Biochemist: The target is single-stranded DNA-binding protein: MNNVVLIGRLTKDPELRYIPQSETAVANFTLAVDRPLAKEKTADFIRIVAFGKTAELCERFLVKGRLVGVQGRIQTGSFKAQSGETKYTTEVYADRVEFLEWGDKGGSDNEERKTKPSQMIPEGFQALEDDDDIPF

The starting binder is a nanobody: QVQLVESGGGLVQSGDSLRLSCTASGRTSGLILMGWYRQAPGKRRELVADILRGGMTKYADSVKGRFTISRDNTKDTVYLQMNSLKPEDTAVYYCNAFDQRLNEDYWGKGTQVTVSS

Numbering each chain sequentially, without an antibody scheme, where do they meet?

Structural biologist: The target offers a hydrophobic patch of L57, F61 and F99, bordered by positively charged K53, R60 and R96. The binder covers it with I32 and L33 from CDR1, L52 and M56 from CDR2, and F98 from CDR3. All structures and outcomes here are computed predictions, not measurements.

Biochemist: The starting binder is our template until something outranks it. What does I32→D/L33→I/D105→N do?

Structural biologist: It ranks about the same, so the template stays. Binder position 32 trades packing on target F99 for a salt bridge with R96, while 33 keeps target L57 but loses F61. In CDR3, position 105 gives up its salt bridge to target K53. Gains and losses may cancel.

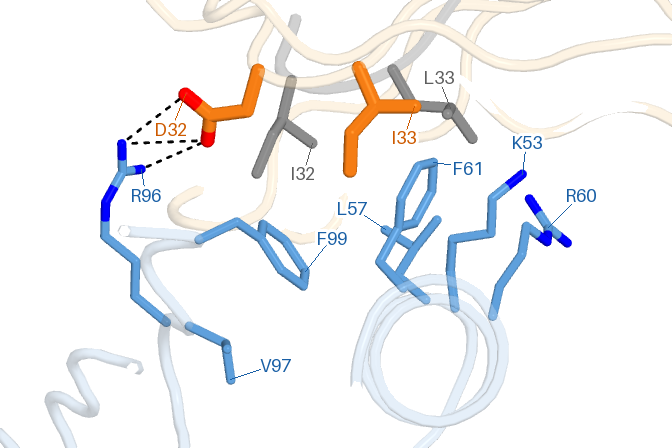
L33→I and I32→D near target L57, F61, R96 and F99, with old side chains gray, new ones orange and target residues blue. Here and below, any dashes link polar atoms that lie close in one sampled model; the text follows the consensus of the predictions, so the two can differ.

Biochemist: And L33→G/L52→Y/G55→R?

Structural biologist: Predicted affinity decreases sharply, and the binder has no reliable placement. In the template, L33 and L52 both touch target F61, while G55 has no steady partner. Stripping one leucine and enlarging the other may spoil the fit.

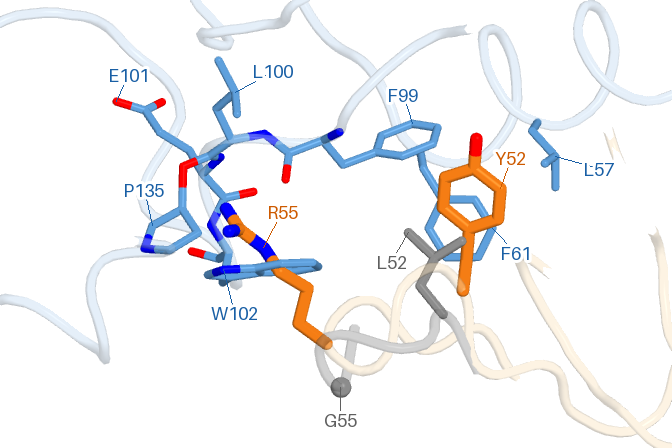
L52→Y and G55→R laid onto the template's pose, near target F61, F99 and W102.

Biochemist: What about K58→A alone, in CDR2?

Structural biologist: It ranks better and becomes the template. Alanine still lies against target R60 and F61, although binder D50 loses its packing on R60. Removing a positive charge beside that arginine plausibly helps.

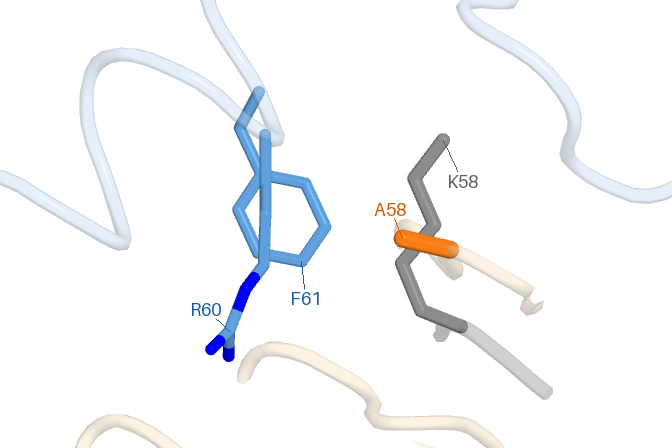
K58→A beside target R60 and F61.

Biochemist: How does G54→N/M56→S/Q100→Y fare?

Structural biologist: It ranks far worse, with no dependable pose. Template G54 only grazes target W102, but M56 rests on target F61, W102 and G103. In CDR3, Q100 packs against target R96 and V97 and hydrogen-bonds to the V97 backbone. Disturbing either set of contacts could be costly.

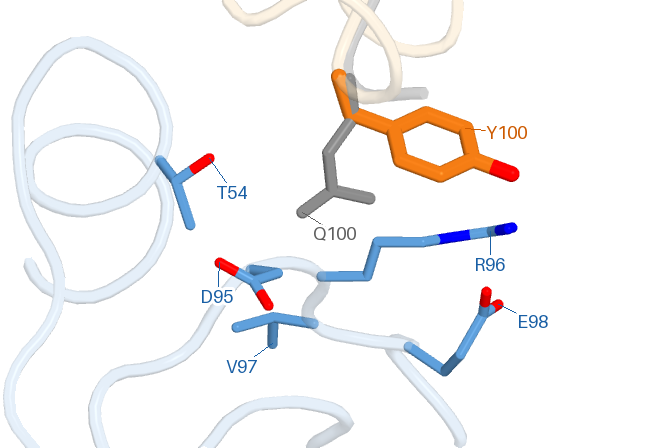
Q100→Y overlaid on the template's pose, near target R96 and V97.

Biochemist: What happens with L52→I/G54→Y/F98→N?

Structural biologist: The modelled interface deteriorates severely, leaving the new contacts uncertain. Binder F98 normally covers target K53 and L57, which a small polar asparagine would probably do poorly. The two CDR2 changes may also contribute.

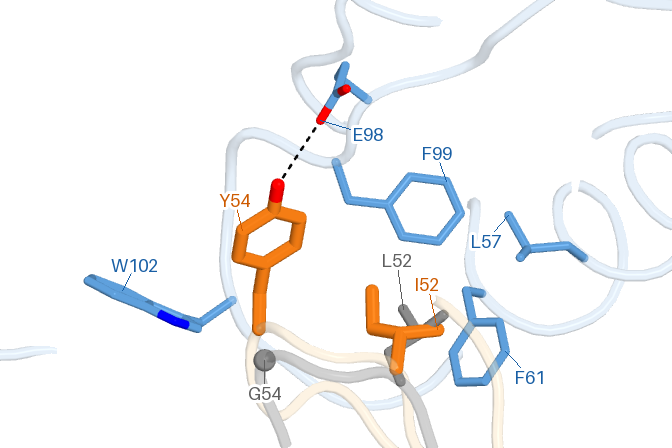
G54→Y and L52→I near target F61, F99 and W102.

Biochemist: And Q100→F by itself?

Structural biologist: By the model, it is much less likely to bind, and no clear pose emerges. Phenylalanine's side chain cannot hydrogen-bond to the target's V97 backbone. I infer that this spot needs glutamine's polar tip, its slimmer shape, or both.

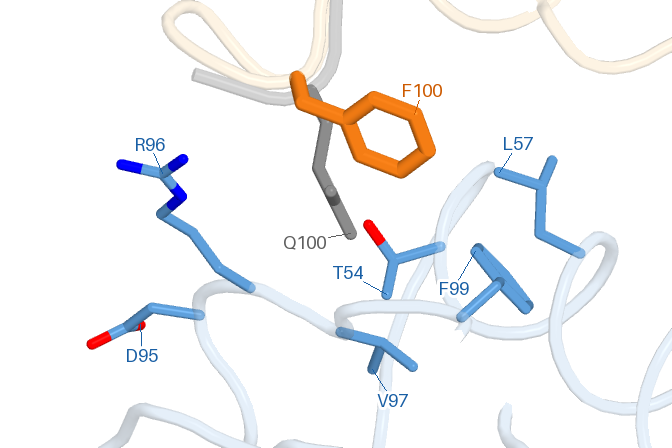
Q100→F placed on the template's pose, near target R96 and V97.

Biochemist: What comes of T57→V/Y59→H/D105→Y?

Structural biologist: The predicted effect is strongly negative, and placement is unreliable. In the template's CDR2, T57 only brushes the target and Y59 lies on target G107. Tyrosine at 105 removes the charge that pairs with target K53, but round one tolerates that loss, so it may not be the whole explanation.

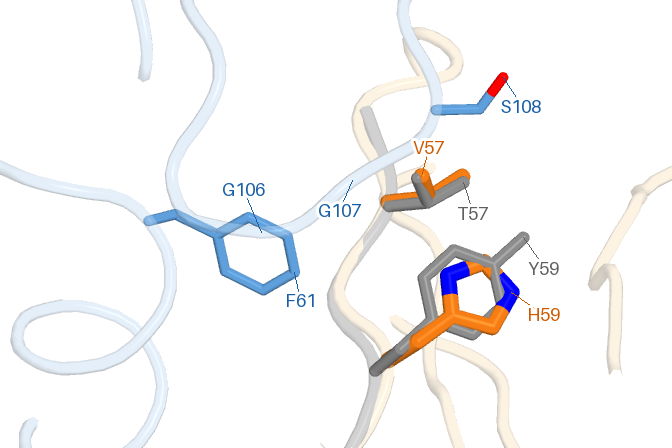
T57→V and Y59→H on the template's pose, near target F61, G107 and S108.

Biochemist: What does L52→I do on its own?

Structural biologist: It ranks worse. Isoleucine touches target F61 and F99 just as leucine does, so the contacts don't explain the drop. Branching nearer the backbone may fit less comfortably against those rings.

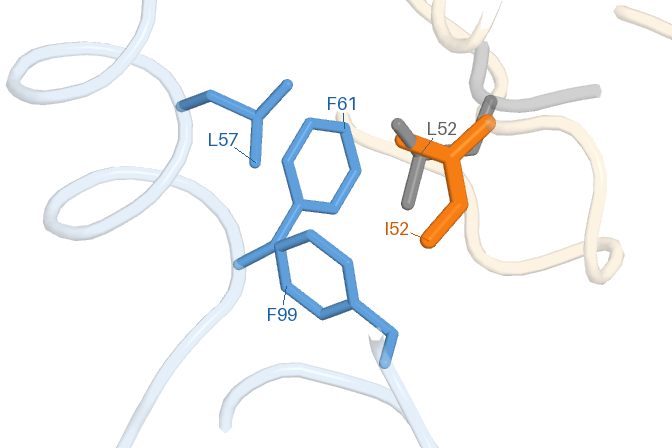
L52→I beside target L57, F61 and F99.

Biochemist: How about L33→A/T57→A/E104→R?

Structural biologist: Predicted affinity increases, making this the template. Binder A33 keeps target L57 but loses F61, binder A57 only skims F61, and position 104 in CDR3 has no steady contact before or after. The pose shifts, and target K53 loses a hydrogen bond from binder Y37 and packing from D105. These contacts don't account for the gain, and no single change can take credit.

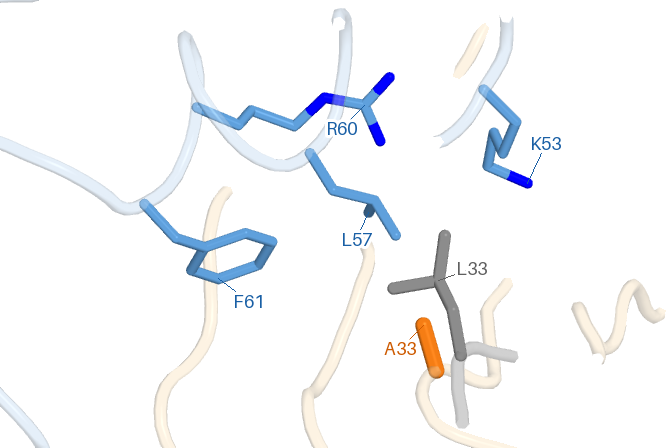
L33→A near target L57 and F61.

Biochemist: And G54→N/A57→T/A58→V?

Structural biologist: The ranking is essentially unchanged, so these are not kept. In a shifted pose, binder N54 hydrogen-bonds to the target's F99 backbone, and binder Y37 to target R60. Binder positions 57 and 58 keep their partners. Extra hydrogen bonds need not improve a design, perhaps because polar groups must shed water to form them.

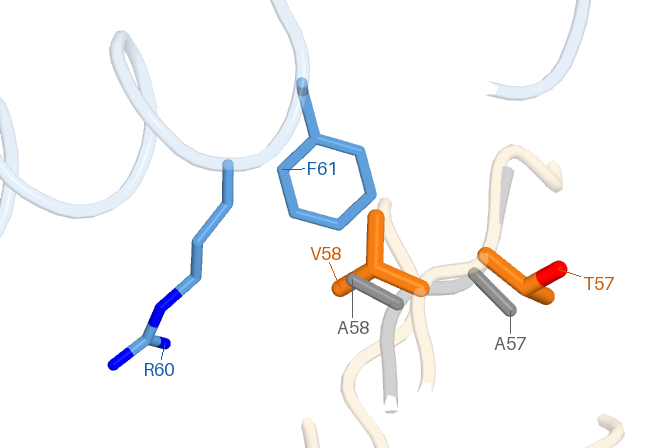
A58→V and A57→T beside target R60 and F61.

Biochemist: What follows from M56→Y/A57→W/D105→W?

Structural biologist: A large decrease in predicted affinity, with no trustworthy pose. The binder gives up its flexible methionine against target F61 and W102, along with the salt bridge to target K53. The bulky rings may also crowd the interface.

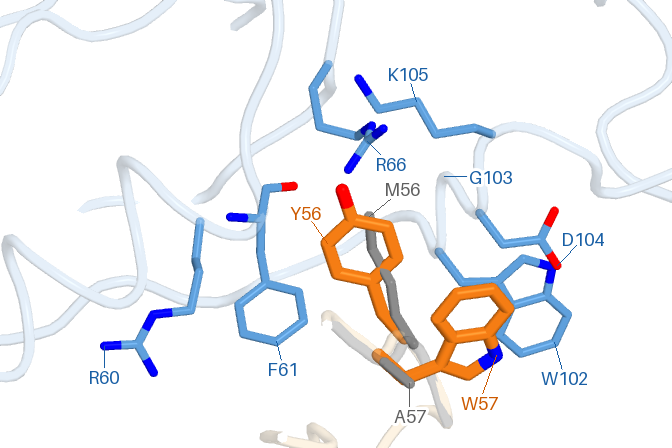
M56→Y and A57→W superimposed on the template's pose, near target F61, W102 and G103.

Biochemist: And from M56→S/A57→T/Q100→Y?

Structural biologist: It ranks far worse and cannot be placed with confidence. As in round four, serine probably cannot cover target F61 and W102, and tyrosine may forfeit the bond to target V97. Threonine at binder position 57 is a weaker suspect, since earlier templates carry it.

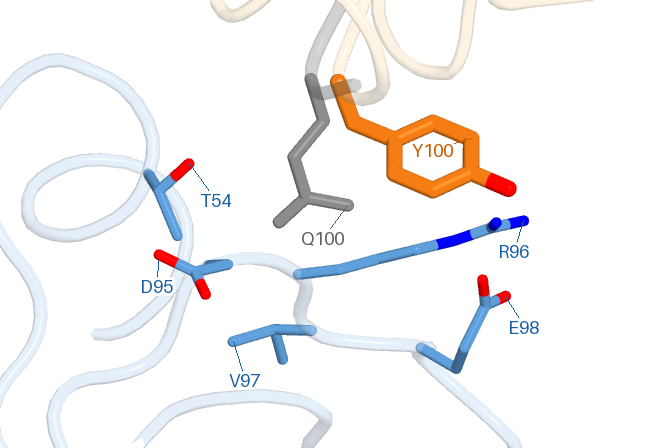
Q100→Y set on the template's pose, near target D95, R96 and V97.

Biochemist: What does I32→L/R53→D/D105→E give?

Structural biologist: The modelled interface improves, and this becomes the template. Binder L32 reaches target L57 as well as F99, and E105 preserves the salt bridge to target K53. The pose shifts, and binder Y37 regains its hydrogen bond to that lysine. Position 53 in CDR2 has no steady contact either way, though an acid may suit this positive surface. The contributions cannot be separated.

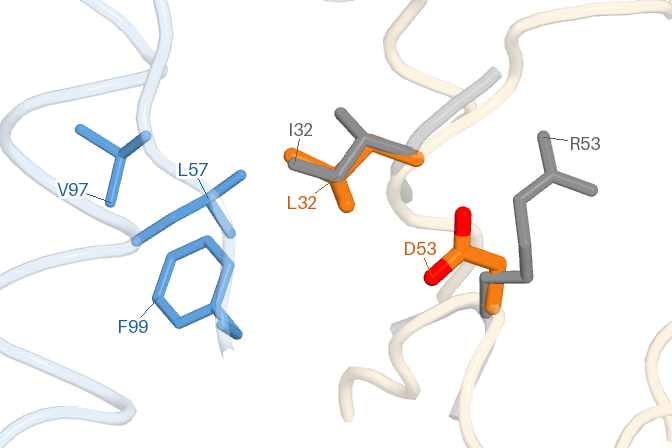
I32→L and R53→D with target L57, V97 and F99.

Biochemist: How does L52→Y/M56→W/N96→W do?

Structural biologist: The model makes binding far less likely and finds no settled pose. Template L52 and M56 both meet target F61, while N96 in CDR3 hydrogen-bonds to target K53. Large aromatics could overfill these places and break that bond.

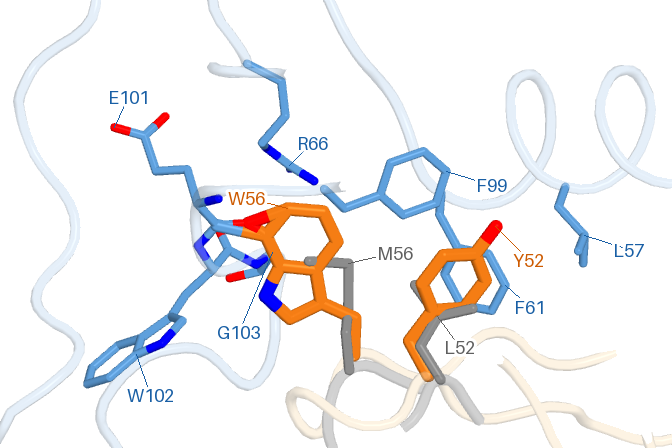
M56→W and L52→Y near target F61, F99 and W102.

Biochemist: What about D50→R/I51→F/Y59→E, all in CDR2?

Structural biologist: Its predicted effect is heavily negative, and its pose is uncertain. Template I51 hardly touches the target and Y59 now has no steady contact, whereas D50 forms a salt bridge with target R60. Turning that attraction into repulsion is a likely cause, though it is not isolated.

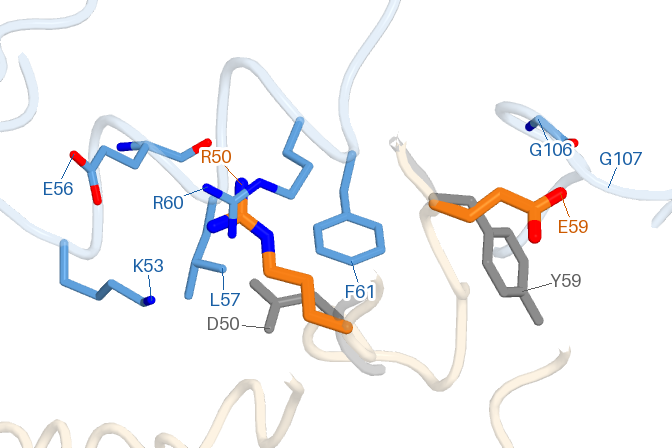
D50→R and Y59→E mapped onto the template's pose, near target R60, F61 and G107.

Biochemist: And L52→F alone?

Structural biologist: It ranks far worse. The ring keeps target F61 and F99 and adds L57 and W102, but the pose shifts and binder L32 loses target L57. The extra bulk seems to disturb neighbouring packing, despite touching more residues.

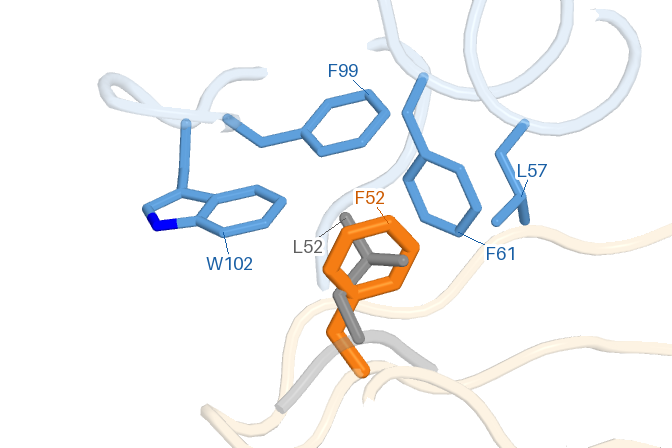
L52→F among target L57, F61, F99 and W102.

Biochemist: Which design comes out best overall?

Structural biologist: The template from round thirteen, which ranks far better than the start. It carries I32→L/L33→A/R53→D/T57→A/K58→A/E104→R/D105→E: QVQLVESGGGLVQSGDSLRLSCTASGRTSGLLAMGWYRQAPGKRRELVADILDGGMAAYADSVKGRFTISRDNTKDTVYLQMNSLKPEDTAVYYCNAFDQRLNREYWGKGTQVTVSS

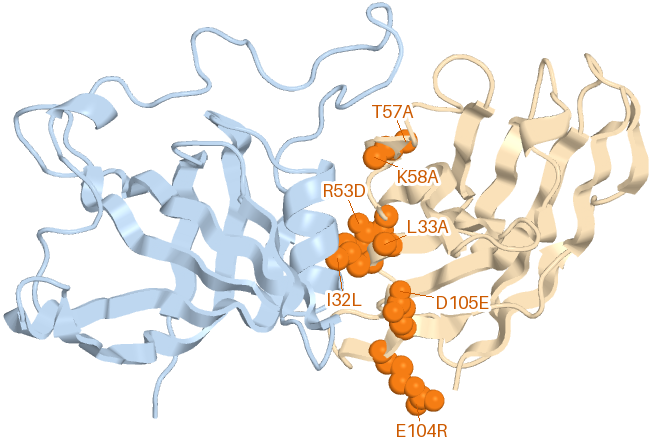
The final complex, with the target pale blue, the binder pale orange and side chains that differ from the start as orange spheres.

Biochemist: So what does this target want from a binder?

Structural biologist: The predictions favor moderately sized hydrophobic side chains over target L57, F61, F99 and W102: binder L32, L52 and M56, supported by the ring of F98. Leucine at 52 has direct evidence, outranking both isoleucine and phenylalanine. Alanine beats lysine at binder position 58, and is also accommodated at 33.

Around that patch, they favor matched polar partners. Binder D50 pairs with target R60, which framework L47 also packs against. Binder Y37, N96 and an acid at 105 engage target K53, while binder Q100 bonds to the target's V97 backbone.

They disfavor phenylalanine at binder positions 52 and 100. Less certainly, because the evidence comes from combined changes, they disfavor reversing the binder's charge at 50, replacing its M56 or F98, and putting bulky aromatics at 96 or 105.